User: This site on a glyoxalase from Salibacter mixes lysines, a glutamate and asparagines with greasy side chains, mostly on helix. How can a nanobody satisfy the polar groups while covering the hydrophobic ones?

The target: MKRDNELMRIRGIESDDSQKDLESFIEMRLRPTIVFQKPILISLIRHYVKERKTNFNAFNQKVQKNIVKEFFQGEKELRKMLIQSVIGLFTINELETYYKYSTRLDTEINDYIKTEIVNNIEQLY

The starting nanobody: QVQLVESGGGLVQVGGSLRLSCVVSGSISRNDFVGWYRQAPGKRREMVADIFSDGDTDYAGSVKGRFTISRDNAKKTSYLQMNNVKPEDTGVYYCRLYYFSDYWGQGTQVTVSS

Here is the predicted structure of the unmutated complex.
């Protein structure tokens, strides 16, 4: 598939059979995709936070981190938007694997992104 | 409608202790972020302590180690335990709910006398 070959190439993913083992899929397909998409994910989160907490930058970093944690816990719309942004870069075969394990993979996506943002809160400025 | 009512303020001697309470009256559906703030005459209102929905806390440097924030969700009450108070702790103390809502209490006066 022309689209799928290009998506693997731009993500730096070699063609192998990592999709048969969930842990291998997380390591070799999911995480590289999140890393590739990171600038977009940061921009989406920054915009989402600023629309809902317009004075976000005025809080100290401890409060800012807790605001972000609460967004990830309580904002289903945010979690869905981030997940769709990541899986939108999947090949058809990767997407089939995602649907098979979606509960676990959704958790992996949101936890990875939340941890990255909380540990580097200044990226939302 | 939600209202926050502070209590426990008053006169306290330097080095003494005082416990402030903030009771939420009305219906709330979840644990909010709770902040305690204070304002001395002629100064800006400043953060003193926060307790977040998961129980994590934060303190202003000037009160760290002396003040403790806590909450009792069953009683819809937060507490600010003030130990080893100093003259600079004098001011009006306000509680606030501020993540899911945006409510302030009316304030309670704390005066530290030498």
């Amino acid at each position: 598939m022309k689209r799928d070959n290009e998506l693997m190439r731009i993500r730096g993913i070699e063609s192998d059979d990592s999709q048969k083992d969930l842990e291998s899929f997380i390591e070799m397909r999911l995480r590289p995709t999140i890393v590739f998409q990171k600038p977009i994910l940061i921009s989406l989160i920054r915009h989402y936070v600023k629309e809902r907490k317009t004075n976000f930058n005025a809080f100290n970093q401890k409060v800012q981190k807790n605001i972000v944690k609460e967004f990830f816990q309580g904002e289903k719309e945010l979690r869905k938007m981030l997940i769709q942004s990541v899986i939108g870069l999947f090949t058809i075969n990767e997407l089939e694997t995602y649907y098979k394990y979606s509960t676990r993979l959704d958790t992996e996506i949101n936890d990875y992104i939340k941890t990255e943002i909380v540990n580097n809160i200044e990226q939302l400025y | 409608q939600v209202q926050l009512v502070e209590s426990g303020g008053g006169l306290v001697q330097v080095g003494g202790s005082l416990r402030l309470s903030c009771v939420v009256s009305g219906s709330i559906s979840r644990n909010d972020f709770v902040g305690w703030y204070r304002q001395a005459p002629g100064k800006r209102r400043e953060m003193v302590a926060d307790i977040f929905s998961d129980g994590d806390t934060d303190y202003a440097g000037s009160v760290k180690g002396r003040f403790t924030i806590s909450r009792d969700n069953a009683k819809k009450t937060s507490y600010l335990q003030m130990n080893n108070v100093k003259p600079e702790d004098t001011g009006v103390y306000y509680c606030r709910l501020y993540y899911f809502s945006d409510y302030w209490g009316q304030g309670t006066q704390v005066t530290v006398s030498s």

Model: It has to match charge and shape together. Every structure and binding outcome here is predicted from modelled interfaces, not measured. Numbering runs sequentially along each chain, not by an antibody scheme.

User: The first round is D50→Y/D54→H/D56→N/D58→T, in the binder's CDR2. D50 and D54 graze target V63 and N66, respectively. D56 forms a salt bridge with target K62 and hydrogen-bonds to N66, while D58 hydrogen-bonds to N60 and rests against K62. Does predicted binding improve?

Model: No, it is predicted to be far worse, with no reliable pose. Removing four acids beside a lysine-bearing surface may cost attraction, but no mutation is isolated.

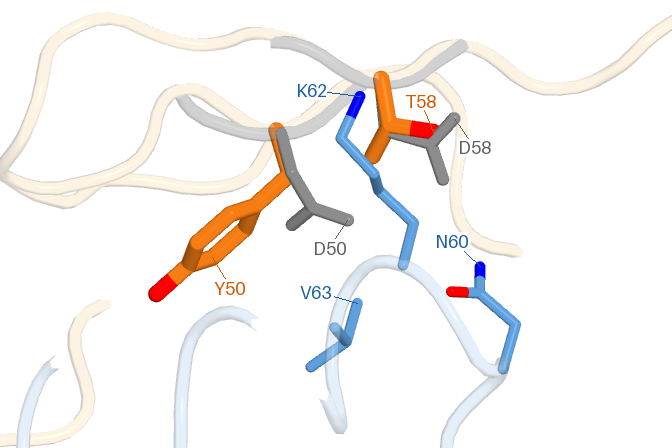
D58→T and D50→Y overlaid on the parent pose near target N60, K62 and V63, with old side chains gray, new ones orange and target residues blue. The close-ups each come from a single predicted structure, whose polar contacts are dashed; the description keeps to bonds found in a majority of the models.

User: Is F33→W/F52→Y/D58→E/F100→Y better, worse or the same? F33 in CDR1 covers target N66, I67 and E70; F52 in CDR2 meets V63 and N66; D58 bonds to N60; F100 in CDR3 touches E70.

Model: Far worse in the prediction, with no dependable placement. Each side chain grows, so crowding is plausible.

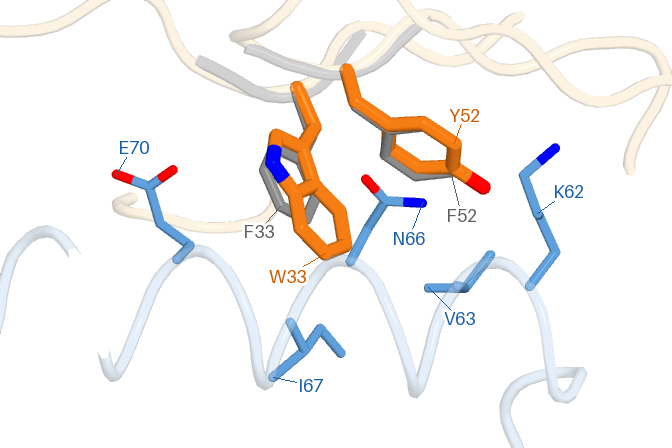
F33→W and F52→Y overlaid on the parent pose near target K62, V63, N66, I67 and E70.

User: D56→H alone replaces the partner of target K62 and N66. Does the binder become less sticky?

Model: Yes, much less by prediction, and the pose is uncertain. Histidine lacks the negative charge, which suggests that the salt bridge matters.

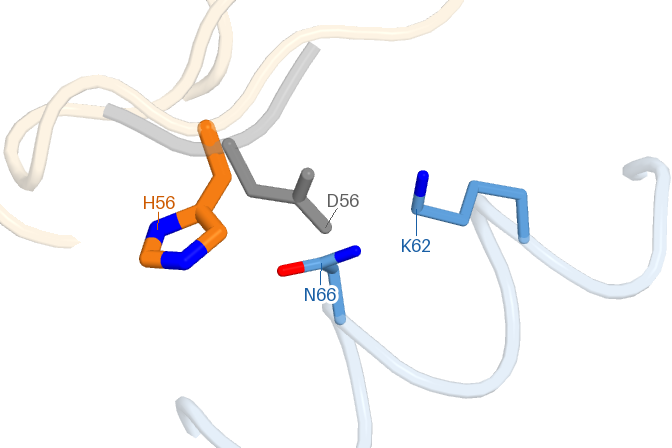
D56→H overlaid on the parent pose beside target K62 and N66.

User: True or false: D54→L, where the aspartate only brushes target N66, boosts affinity.

Model: True, predicted affinity rises, and this becomes the parent sequence. Leucine lies against target K69 and Q73, though binder D58 loses its bond to N60. The added packing may help, as may removing an acid near target E70.

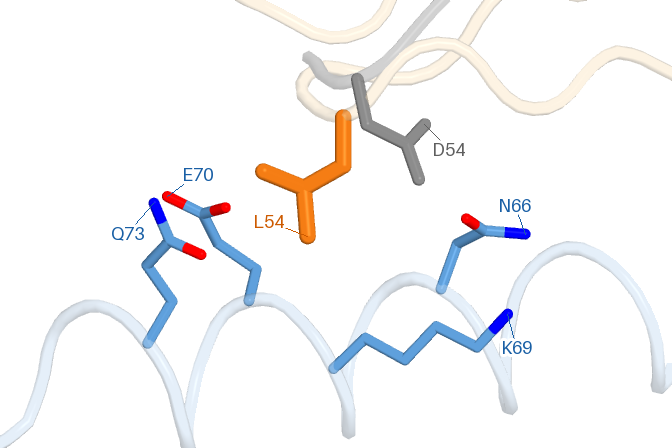
D54→L among target N66, K69, E70 and Q73.

User: L54 now meets target K69 and Q73, and F100 leans on E70. Does L54→M/F100→Y bind better?

Model: Yes, modelled binding goes up, and both mutations carry forward. M54 keeps only K69, while Y100 adds a hydrogen bond to E70. Binder D58 regains N60, and binder R30 loses a salt bridge to E70. Tyrosine's hydroxyl suits a carboxylate, but neither mutation is tested alone.

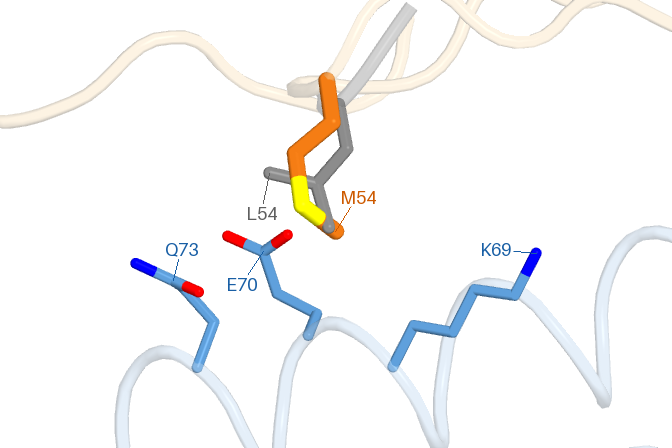
L54→M near target K69, E70 and Q73.

User: How does F33→H/F52→Q/D58→S/Y99→I compare with the parent sequence? F33 and F52 cover the target helix around N66, and D58 bonds to N60. Y99 in CDR3 contacts target K53, I67 and E70, its backbone bonding to K53.

Model: It is predicted to be far worse, without a credible pose. Replacing three large rings at once probably strips away much of the hydrophobic packing.

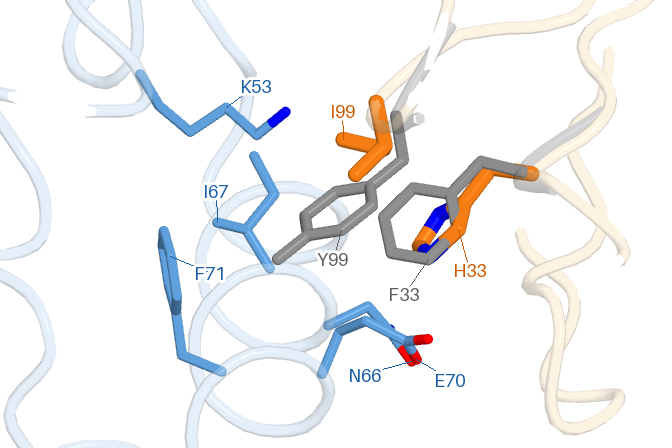
Y99→I and F33→H overlaid on the parent pose near target K53, N66, I67, E70 and F71.

User: F33→Y adds a hydroxyl to the ring lying on target N66, I67 and E70. Is the binder less sticky?

Model: Yes, predicted binding falls sharply, and no trustworthy pose emerges. The spot may be too closely fitted to take even one extra polar group.

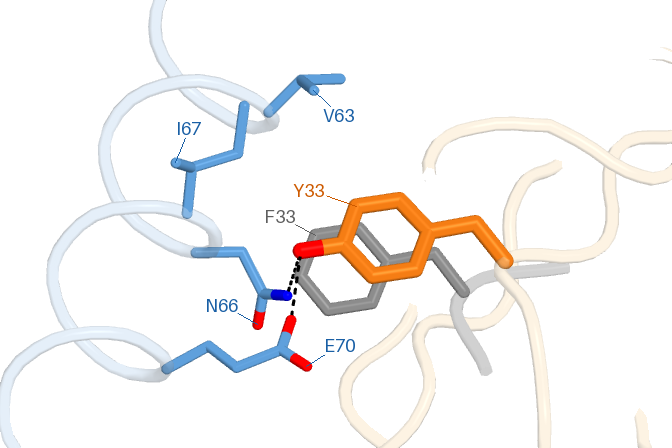
F33→Y beside target V63, N66, I67 and E70.

User: True or false: D50→N, at a residue that just skims target V63, raises affinity.

Model: True, computed affinity goes up, and N50 joins the parent sequence. It still only skims V63, so contacts don't explain the gain. A neutral amide may be cheaper than a charge to bury near valine.

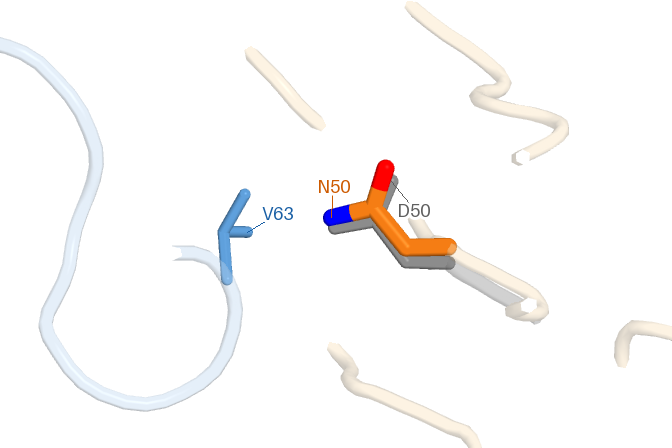
D50→N next to target V63.

User: Does F33→T, shrinking the side chain against target N66, I67 and E70, improve binding?

Model: No, predicted binding is far worse, with no convincing pose. Threonine probably cannot fill the space. Together with the tyrosine result, this suggests a need for phenylalanine's particular size and nonpolar character.

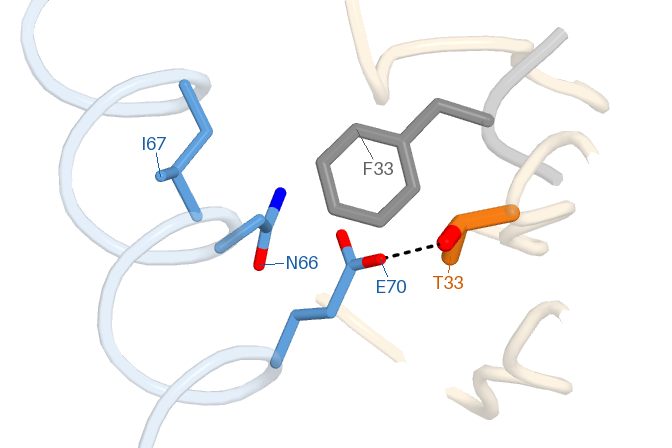
F33→T beside target N66, I67 and E70.

User: Better, worse or the same for M54→F/D58→I/R96→Q/Y100→Q? M54 touches target K69, D58 engages N60 and K62, and Y100 bonds to E70. R96 in CDR3 has no consistent partner.

Model: Far worse, the prediction says, and the placement is unreliable. Isoleucine cannot keep the side-chain bond to N60, and glutamine lacks Y100's ring; either could contribute.

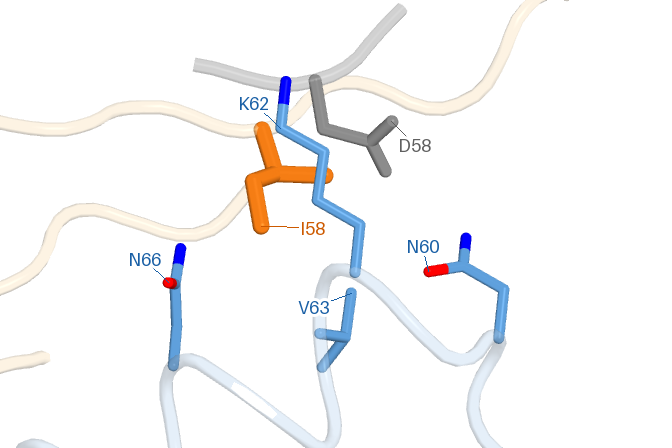
D58→I near target N60, K62, V63 and N66.

User: Does F52→N/D56→N/Y99→F/Y100→L make it less sticky? F52 lies on target K62, V63 and N66; D56 pairs with K62 and N66; Y99 meets K53, I67 and E70; Y100 bonds to E70.

Model: Yes, much less sticky as modelled, with no settled pose. Losing two rings and the salt bridge could explain it, though individual effects are hidden.

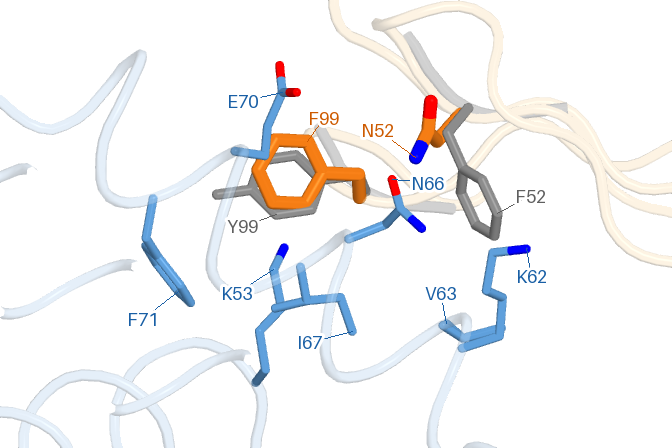
Y99→F and F52→N overlaid on the parent pose near target K53, K62, V63, N66, I67, E70 and F71.

User: True or false: D56→S/D58→T increases affinity. Both aspartates contact target K62, with D56 also bonding to N66 and D58 to N60.

Model: False; predicted affinity drops steeply, leaving the pose in doubt. Hydroxyls can form hydrogen bonds, but presumably cannot replace negative charge beside K62.

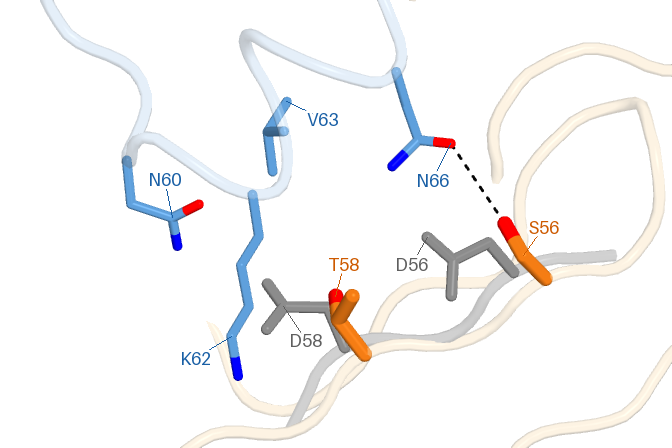
D58→T and D56→S near target N60, K62, V63 and N66.

User: Does S53→T/M54→S/D56→E/Y99→F bind better? Binder S53 in CDR2 hydrogen-bonds to target E70, M54 touches K69, D56 engages K62 and N66, and Y99 meets K53, I67 and E70.

Model: Yes, predicted binding improves, and all four enter the parent sequence. T53 keeps the E70 bond and adds packing, while S54 only grazes N66. E56 retains N66 and bridges both K62 and K69, likely thanks to its longer reach. F99 keeps the old contacts and adds target F71. The credit cannot be divided.

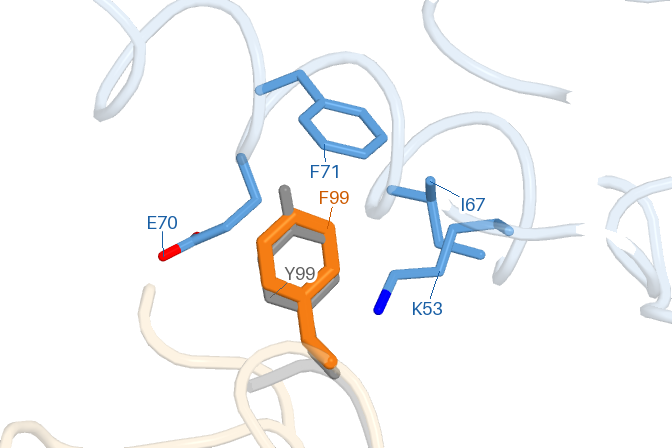
Y99→F among target K53, I67, E70 and F71.

User: Y98 in CDR3 rests against target F59 and V63. Is Y98→R better, worse or the same?

Model: Far worse, by prediction. Arginine makes only glancing contact with target K53, F59 and V63, although binder F52 gains K62. A flexible cation probably covers this greasy patch poorly.

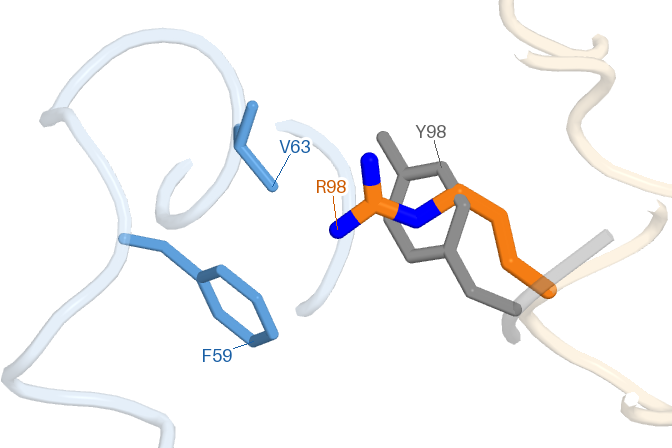
Y98→R beside target F59 and V63.

User: With F33→Y/T53→E, is the binder less sticky? F33 covers target N66, I67 and E70, and T53 bonds to E70.

Model: Yes, far less in the model, which finds no firm pose. F33→Y was already harmful alone, so any repulsion between the new glutamate and target E70 remains conjecture.

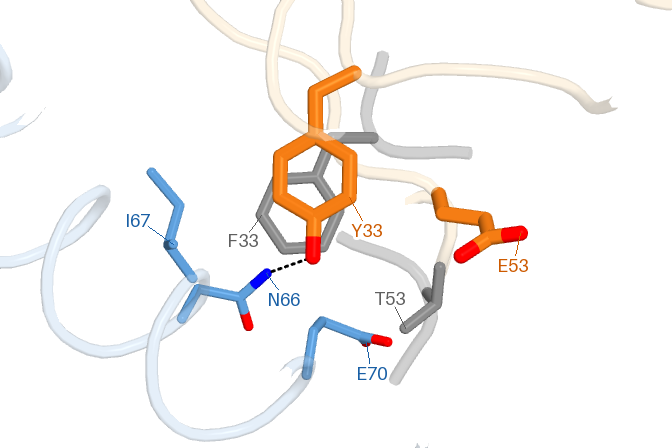
F33→Y and T53→E near target N66, I67 and E70.

User: True or false: F99→Q boosts affinity. F99 nestles against target K53, I67, E70 and F71, with a backbone bond to K53.

Model: False; computed affinity falls a long way, and the pose is unresolved. Glutamine could still offer that backbone bond, so losing the ring's packing is the likelier cause.

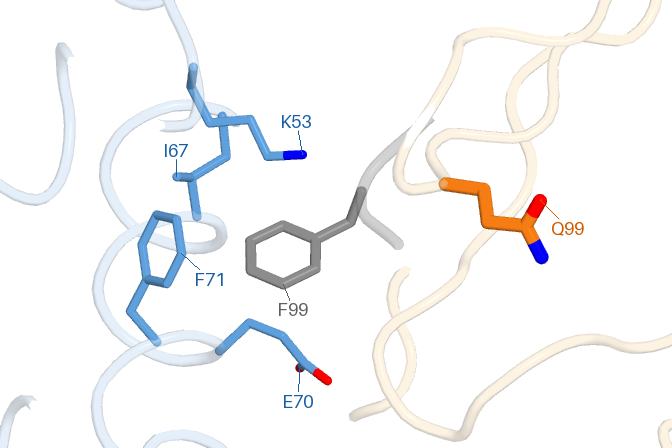
F99→Q overlaid on the parent pose near target K53, I67, E70 and F71.

User: Which design comes out best overall?

Model: The one carrying D50→N/S53→T/D54→S/D56→E/Y99→F/F100→Y. It is predicted to bind far better than the start, with a confidently modelled interface.

Its sequence: QVQLVESGGGLVQVGGSLRLSCVVSGSISRNDFVGWYRQAPGKRREMVANIFTSGETDYAGSVKGRFTISRDNAKKTSYLQMNNVKPEDTGVYYCRLYFYSDYWGQGTQVTVSS

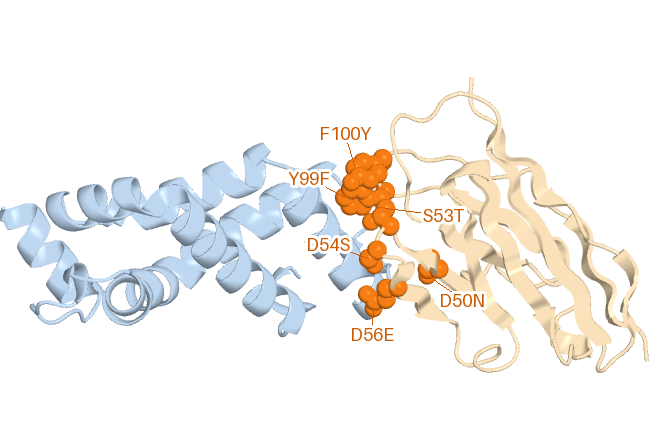
The whole final complex, with the target pale blue, the binder pale orange and side chains that differ from the start as orange spheres.

User: What does this target want from a binder?

Model: The predictions favor aromatic cover for its hydrophobic patches: binder F33 over target I67, Y98 over F59 and V63, and F99 against I67 and F71. Binder F52 adds a ring on V63, though it is never changed alone.

Around those rings, they favor an acid at binder position 56 for target K62, with glutamate also reaching K69. The best design keeps D58 for target N60, a backbone bond from T57 to K62, and hydroxyls at 53 and 100 for target E70. Neutral asparagine is preferred to aspartate at binder position 50, and 54 accepts several uncharged side chains.

The predictions argue against replacing F33, even with tyrosine, removing the charge at 56, or trading the rings at 98 and 99 for flexible polar or charged side chains.